# Single edits to a minibinder against a YncE family protein

The starting design is a 74-residue helical minibinder set against the strands and loops of its target, a YncE family protein. All structures and binding outcomes here are computed predictions, and none has been measured.

Target sequence: MPLQLTGHVELPAHKGNGGFDHAAVHAATGHVYVAHTANDAIDVFDPATCKHLYSIPGLTAVAGALVSDESQLVFTSNRGENTIGVFAPGTGPEVTKIAVGERPNGLAYDARRRLVLAANVGDPSVPHSYTLSMVDLDARALRSAIEVPGRTRWTVFDADAQAFYVNIMEPSQIVVVDAGQPDRVARILPIPAGGAHGLDFDPATRRLFCACDAGVLVTLDAGTGKVLNQGKLSGVPDVVWFNPKRRHLYVAVGDPGVVDVFDTTTMKSLGSVATEKGAHTTAFPPTGDILIAFLPQTHRAAIFSVL

Starting binder sequence: MFKREYIRNAVNIRTLILKAQEDGNKEAIRILKKILHKYVKLKKPLTKEDVEVFRKVAPDSLDYIDKHFPKYLQ

In silico complex, binder last:
């Protein structure tokens, strides 16, 4: 079994509806920043000591979190207020907010250009609200906006190709945006399984891992869009993490509450580890030695050792 | 026309709201939110009169208004 449960971190109880969403890890400290959507807050904890450290409130329905170790910045997508948040790791509660489109979720960041992509899931009552907001951090303002055909899902930045990859739920596809031409879609990569959801990227092999609501894990060549593999998932997936150290892929599946594990060399299943029903999000420190699963029914984070 | 201008206008009005919040300008916040609601939820067009209201209620943001809403000022 490639994952072994070793402990838990107690996190603040839910104040409202919802649970935990995306998380990111600050490499130098190992501290985890998780969107606690139910509390309009980021919870910050240390998995090495299993301690909740503090929370950053005032982030209405926060959904996404992303850390740039290169820029020493934390980004949040504040879905309920249509902003992104920007702050330095370890600072007090002061968060710079920048306006974006409707209901931001996925986040990607080009540190060279200081350009943030916020993938807006849209609002059916607002016309043309399925968009990507391309934010110039230095101007604290939108540089461009790109309309997409449907609800966005997760996104990643490819520094070698200078491109953003963005999952679109329906039609199931990956939209590619050239960071040098951030006012338009450069390419579309069709996904043969419905409901593109979680996304991660292996820069060494140039493979995209797209977990789809249809219960299919699609592996693609990022350069050509060629589908290289289609694997079976335990259910509807959310967060995907690629582990370059072990060449594993971890796919969180909230129902029944497991993490599916794959060997990315063969794309064969290595089995699944139980989490908790509703546990659809995870964090993966860049050290590659643990995986953290968020447990919304019990207000905890589960720590797994990577074997 | 509405695709790019609509998206840009909605985000720019939200930016004015954020600036009004930083300035502690409660009147601007209230009025700008009302105009944003009209524009994005009620699907009414943004008008020259609306942008003139931006200039009246948020005078600390005149440079931003003039830079980002030039079509409505000429």
């Amino acid at each position: 079994m490639p994952l072994q449960l070793t402990g838990h971190v107690e996190l603040p109880a839910h104040k409202g509806n919802g649970g935990f969403d995306h998380a990111a890890v600050h490499a130098a400290t190992g501290h985890v920043y998780v969107a606690h959507t139910a509390n309009d807050a980021i919870d910050v904890f240390d998995p090495a000591t299993c301690k909740h450290l503090y929370s950053i409130p005032g982030l209405t329905a926060v959904a996404g979190a992303l850390v740039s170790d290169e820029s020493q910045l934390v980004f949040t997508s504040n879905r309920g207020e249509n902003t992104i948040g920007v702050f330095a790791p370890g600072t007090g509660p002061e968060v710079t907010k920048i306006a974006v489109g409707e209901r931001p979720n996925g986040l990607a960041y080009d540190a060279r250009r200081r350009l943030v992509l916020a993938a807006n899931v849209g609002d059916p009552s607002v016309p043309h609200s399925y968009t990507l907001s391309m934010v110039d951090l230095d101007a604290r303002a939108l540089r461009s906006a790109i309309e997409v055909p449907g609800r966005t899902r997760w996104t990643v930045f490819d520094a070698d190709a200078q491109a953003f990859y963005v999952n679109i739920m329906e039609p199931s596809q990956i939209v590619v945006v050239d960071a040098g031409q951030p006012d338009r879609v450069a390419r579309i990569l069709p996904i043969p399984a419905g409901g593109a959801h979680g996304l991660d990227f292996d820069p060494a092999t140039r493979r995209l891992f797209c977990a789809c609501d249809a219960g299919v894990l699609v592996t693609l060549d990022a350069g050509t869009g060629k589908v290289l593999n289609q694997g079976k998932l335990s259910g509807v997936p959310d967060v995907v993490w690629f582990n370059p150290k072990r060449r594993h892929l971890y796919v969180a599946v909230g129902d029944p509450g497991v993490v599916d594990v794959f060997d990315t060399t063969t794309m064969k299943s290595l089995g699944s580890v139980a989490t908790e029903k509703g546990a659809h999000t995870t964090a993966f420190p860049p050290t590659g030695d643990i995986l953290i699963a968020f447990l919304p029914q019990t207000h905890r984070a589960a720590i797994f050792s990577v074997l | 026309m509405f695709k790019r201008e609509y998206i840009r206008n909605a985000v720019n009005i939200r930016t004015l709201i954020l600036k009004a919040q930083e300035d502690g300008n409660k009147e601007a916040i209230r009025i700008l939110k009302k105009i944003l609601h009209k524009y994005v939820k009620l699907k009414k067009p943004l008008t020259k009169e609306d942008v003139e209201v931006f200039r009246k209620v948020a005078p600390d943001s005149l440079d931003y208004i003039d830079k980002h809403f030039p079509k409505y000022l000429q």

The binder's first helix makes most of the contact. Its Lys3 and Tyr6 rest on target His128 and Pro127, Ile7 on Thr131 and Ala145, and Val11 on Ala99, Val100 and Leu142. Further along, binder Arg14 pairs with target Glu102, and Leu18 covers Thr83, Lys97, Ile98 and Ala99. Binder Lys41, in the second helix, and Lys43, in the following loop, meet the target loop from Asp123 to Pro127.

Each trial edits the reference, meaning the best design so far, and is compared with it.

## Trial 1: R14M

Binder Arg14 forms a salt bridge with target Glu102, hydrogen bonds to the Val100 backbone and packs against Asn82 and Ala99. With methionine in its place, the design is a poorer predicted binder.

Met14 keeps only the Ala99 contact, while binder Lys43 trades its packing on target Pro127 for a hydrogen bond to the Ser125 backbone. Methionine is long and flexible but neither carries a charge nor donates hydrogen bonds, which probably explains the loss.

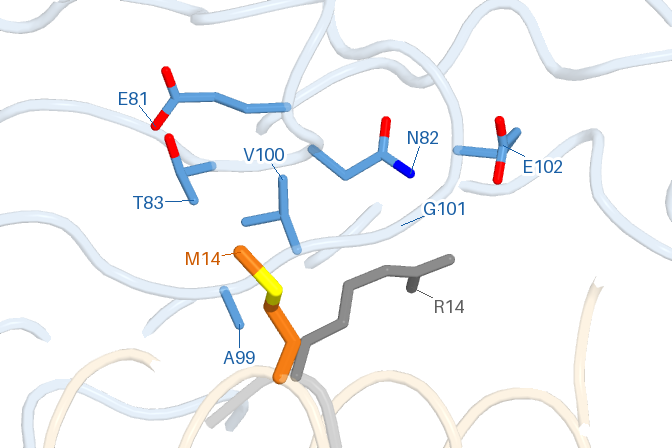
R14M near target Asn82, Ala99, Val100 and Glu102, with the old side chain in gray, the new one in orange and target residues in blue. Only one of the repeated predictions is pictured each time, with dashes for its possible hydrogen bonds; the discussion ignores those that don't recur across predictions.

## Trial 2: V40I

Binder Val40, in the second helix, only grazes target Ser125, Val126 and Pro127. Lengthening it to isoleucine is predicted to be beneficial, and the variant becomes the reference.

Ile40 packs against Val126, so the added carbon plausibly closes a gap between two nonpolar side chains. Binder Ile7 also gains contact with target His128, and binder Arg8 hydrogen bonds to the backbone of target Arg143.

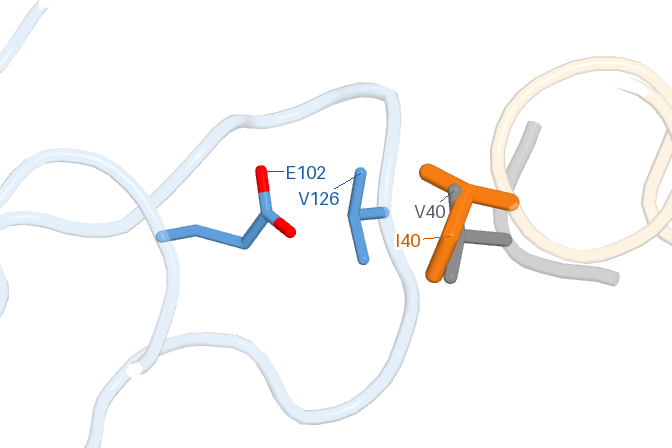
V40I with target Glu102 and Val126.

## Trial 3: R14D

Aspartate replaces binder Arg14, the partner of target Glu102 and the Val100 backbone. The variant is far less likely to bind, by the model.

The binder adopts a different pose, in which Asp14 packs against target Arg103 and Pro124 and forms salt bridges with Arg103 and Arg151. In the original pose, a short acid could not donate the backbone hydrogen bond and would probably repel Glu102. The new salt bridges evidently do not compensate.

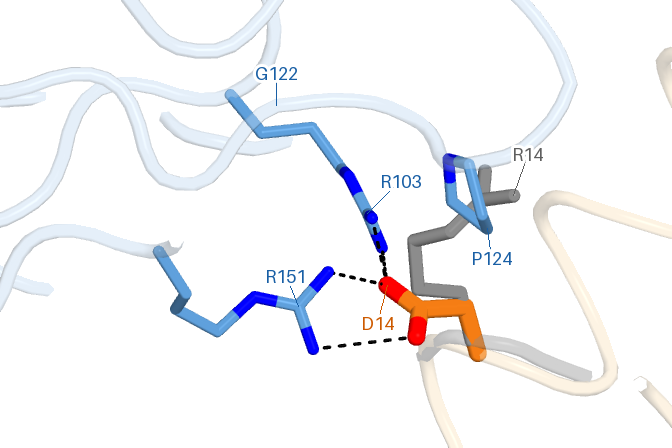
R14D with target Arg103, Pro124 and Arg151, the old binder overlaid on the new pose.

## Trial 4: E22D

Binder Glu22, in the first helix, has no persistent contact with the target. Shortening it to aspartate is strongly disfavored by the calculation.

The model finds no reliable placement for the variant, and the contacts do not explain why. Aspartate suits helices less well than glutamate, so an effect on the binder's own structure is possible.

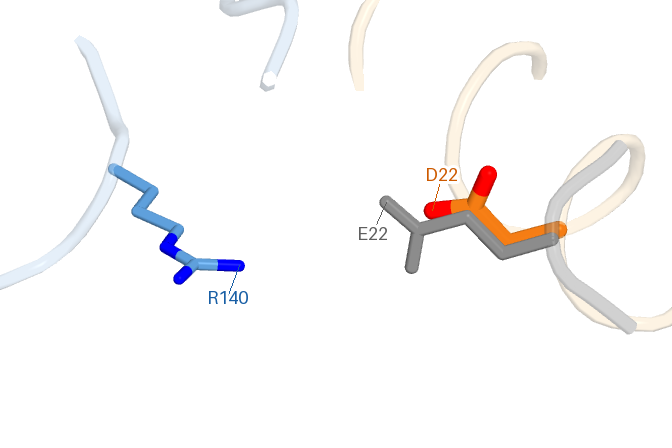
E22D with target Arg140.

## Trial 5: V11A

Binder Val11 sits against target Ala99, Val100 and Leu142. Trimming it to alanine is predicted to be highly deleterious.

No dependable pose emerges. A lone methyl group probably leaves this hydrophobic patch underfilled, near the middle of the helix's contact face.

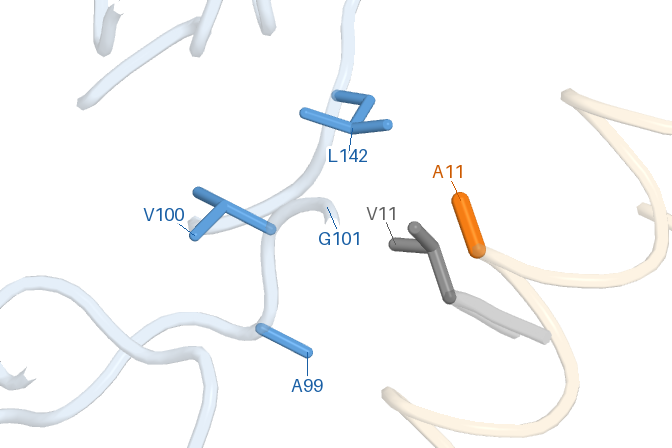
V11A with target Ala99, Val100, Gly101 and Leu142.

## Trial 6: L18S

This edit puts serine in place of binder Leu18, which lies across target Thr83, Lys97, Ile98 and Ala99. The result is a much poorer predicted binder.

Its position on the target is uncertain. Leucine covers a broad stretch of strand surface, and a small polar side chain presumably cannot supply that nonpolar packing.

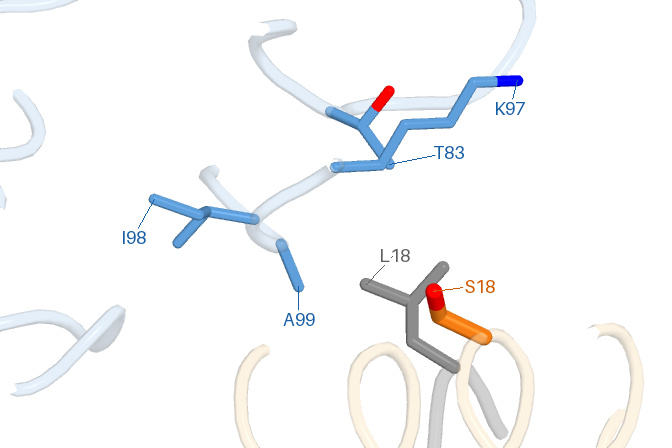
L18S with target Thr83, Lys97, Ile98 and Ala99.

## Trial 7: K41I

In the reference, binder Lys41 makes a salt bridge with target Asp123 and a hydrogen bond to Ser125. Changing it to isoleucine is predicted to be harmful.

Ile41 makes no lasting target contact. Although isoleucine suits the neighboring position 40, this position faces polar groups and appears to need lysine's reach and charge.

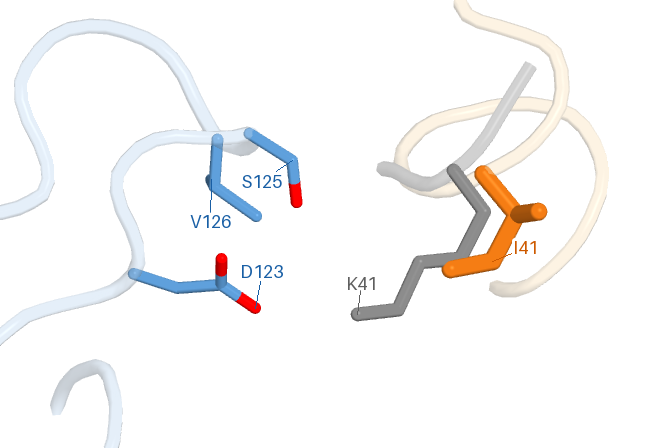
K41I with target Asp123, Ser125 and Val126.

## Trial 8: I7E

Binder Ile7, which now packs against target His128 and Thr131, becomes glutamate. The calculation disfavors this edit.

Glu7 touches Thr131 and hydrogen bonds to it, but the His128 contact is gone. Binder Tyr6 gains packing on target Val126, and binder Arg8 loses its bond to the Arg143 backbone. The new hydrogen bond may not repay the cost of partly burying a negative charge.

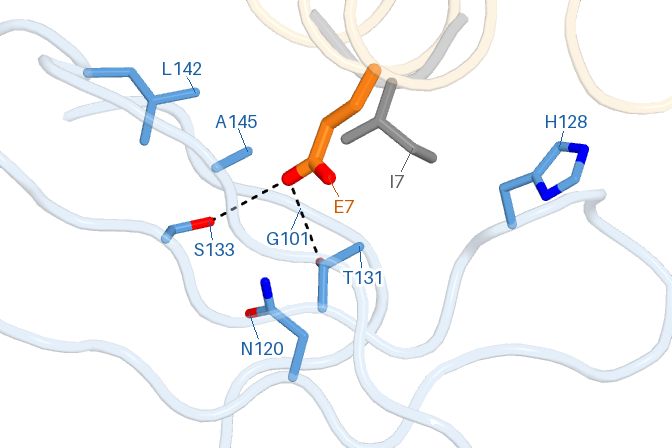
I7E with target His128, Thr131, Leu142 and Ala145.

## Trial 9: N12H

Binder Asn12, in the first helix, makes no consistent contact with the target. With histidine here, the design is more likely to bind, by the model, and it becomes the reference.

His12 only brushes target Leu142, and the hydrogen bond from binder Arg8 to the Arg143 backbone disappears, so that bond seems dispensable. The ring may help cover the edge of the hydrophobic patch, but so light a contact does not fully explain the gain.

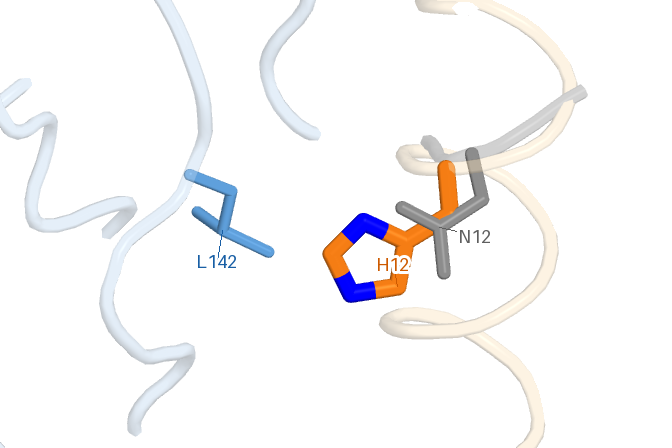
N12H with target Leu142.

## Trial 10: V11D

Aspartate replaces binder Val11, still seated on target Ala99, Val100 and Leu142. The edit is predicted to be very harmful.

The model cannot settle on a placement. Aspartate is close to valine in size, but its carboxylate would have to shed water against a largely nonpolar surface, a likely reason for the result.

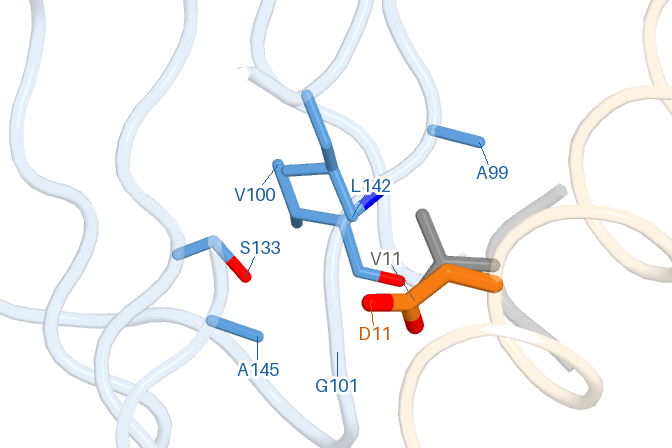
V11D with target Ala99, Val100, Ser133 and Leu142.

## Trial 11: I7Q

In the current reference, binder Ile7 contacts target His128, Ser129 and Thr131. Substituting glutamine is predicted to be neutral, and the reference is unchanged.

Gln7 retains packing on His128 and Thr131 and hydrogen bonds to the Pro127 backbone, while binder Lys3 gains contact with target Glu147. Glutamine resembles glutamate in shape but is uncharged and can donate a hydrogen bond. This suggests that the site accepts polarity more readily than negative charge.

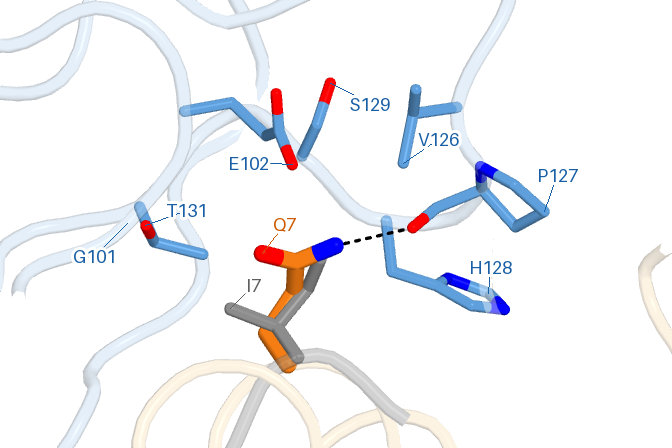
I7Q with target Pro127, His128, Ser129 and Thr131.

## Trial 12: Y6I

Binder Tyr6 rests on target Pro127. Exchanging it for isoleucine is predicted to be harmless but brings no gain, so the edit is not kept.

Ile6 has no regular contact with the target. The packing of the aromatic ring on proline therefore appears to contribute little.

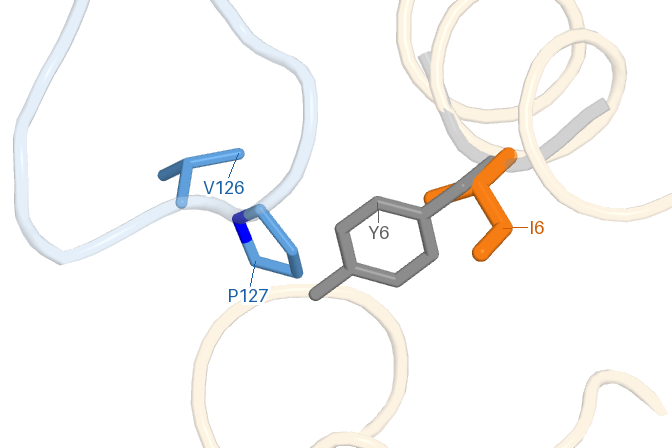
Y6I with target Val126 and Pro127.

## Trial 13: V11L

Leucine replaces binder Val11 against target Ala99, Val100 and Leu142. By the model, this variant is much less likely to bind.

It has no well-defined pose, even though the side chain remains hydrophobic. Leucine is longer and branches further from the backbone, so it may not fit. Together with alanine and aspartate, it points to a site that selects for size and shape as well as nonpolar character.

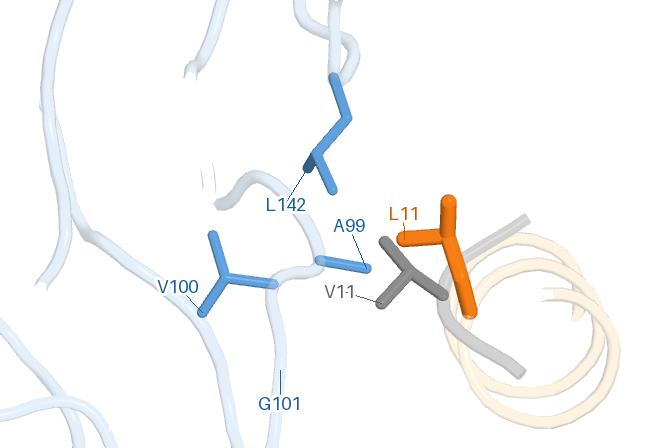
V11L with target Ala99, Val100, Gly101 and Leu142.

## Trial 14: E22D

Binder Glu22 still lacks a persistent target contact and is again shortened to aspartate, now with His12 present. The predicted effect is severely deleterious.

Once more the binder cannot be placed reliably. Seeing this in both backgrounds supports a preference for glutamate, though the contacts leave it unexplained.

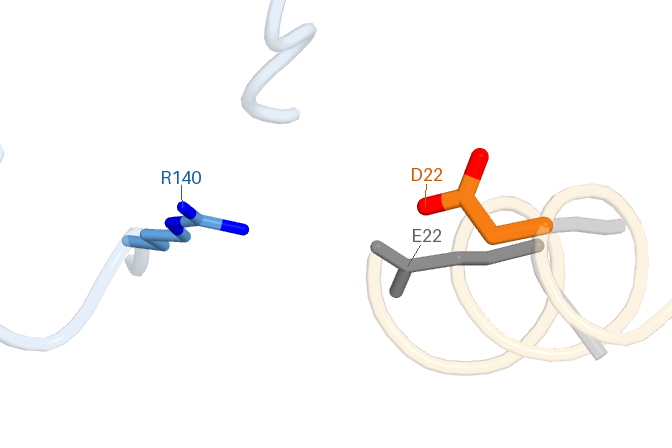
E22D with target Arg140, the variant overlaid on the earlier design's pose.

## Trial 15: H12S

Binder His12, in light contact with target Leu142, becomes serine. This edit is heavily disfavored by the calculation.

Ser12 makes no sustained target contact, and binder Ile7 loses its packing on target Ser129. Histidine's advantage over both asparagine and serine may reflect its larger size, but these small contact changes hardly account for so large a drop.

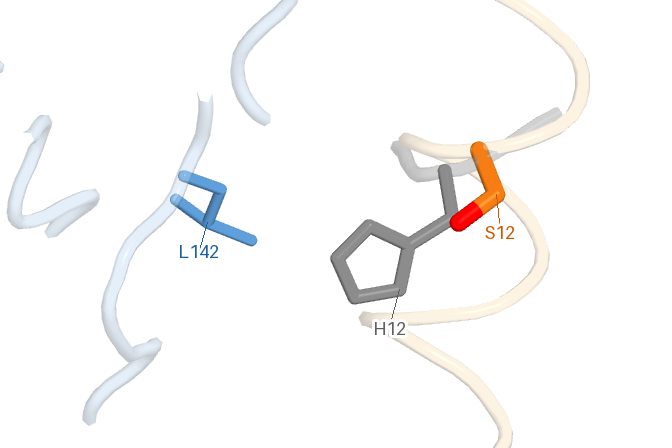
H12S with target Leu142.

## The final design

The best design is N12H/V40I, a far better predicted binder than the starting design, with a confidently modelled interface.

Final binder sequence: MFKREYIRNAVHIRTLILKAQEDGNKEAIRILKKILHKYIKLKKPLTKEDVEVFRKVAPDSLDYIDKHFPKYLQ

It keeps the starting contacts of Val11, Arg14 and Leu18. Binder Ile40 packs on target Val126, Lys41 pairs with Asp123, Lys43 bonds to the Ser125 backbone, and Tyr64, in the fourth helix, touches Ala141.

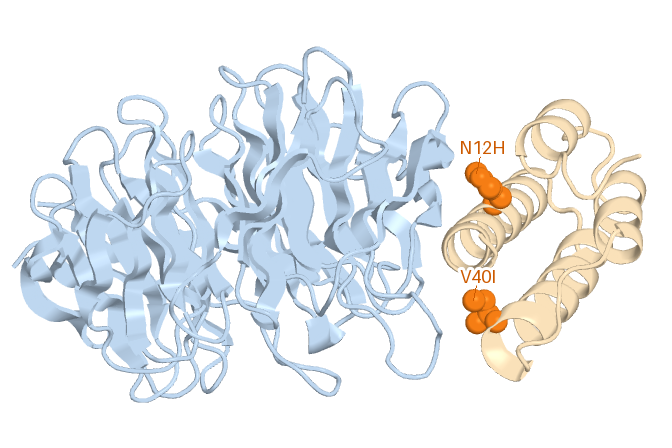
The final complex, with the target in pale blue, the binder in pale orange and the side chains that differ from the start as orange spheres.

## What the predictions favor

The predictions favor an interface carried by binder positions 11, 14 and 18 on one helix face. Position 11 needs valine's compact nonpolar shape against target Ala99, Val100 and Leu142. Position 14 needs a long, positive hydrogen-bond donor for Glu102 and the Val100 backbone, and position 18 a large hydrophobic side chain over Thr83 and Lys97 to Ala99.

From the second helix, the model prefers isoleucine at 40 against target Val126 and lysine at 41 toward Asp123. It also prefers histidine at 12 and glutamate at 22, for less evident reasons. Position 6 accepts tyrosine or isoleucine, and position 7 isoleucine or glutamine.

The changes to avoid, by these predictions, are shrinking or enlarging position 11, removing the positive charge at 14 or 41, placing serine at 12 or 18, and introducing glutamate at 7 or aspartate at 11, 14 or 22.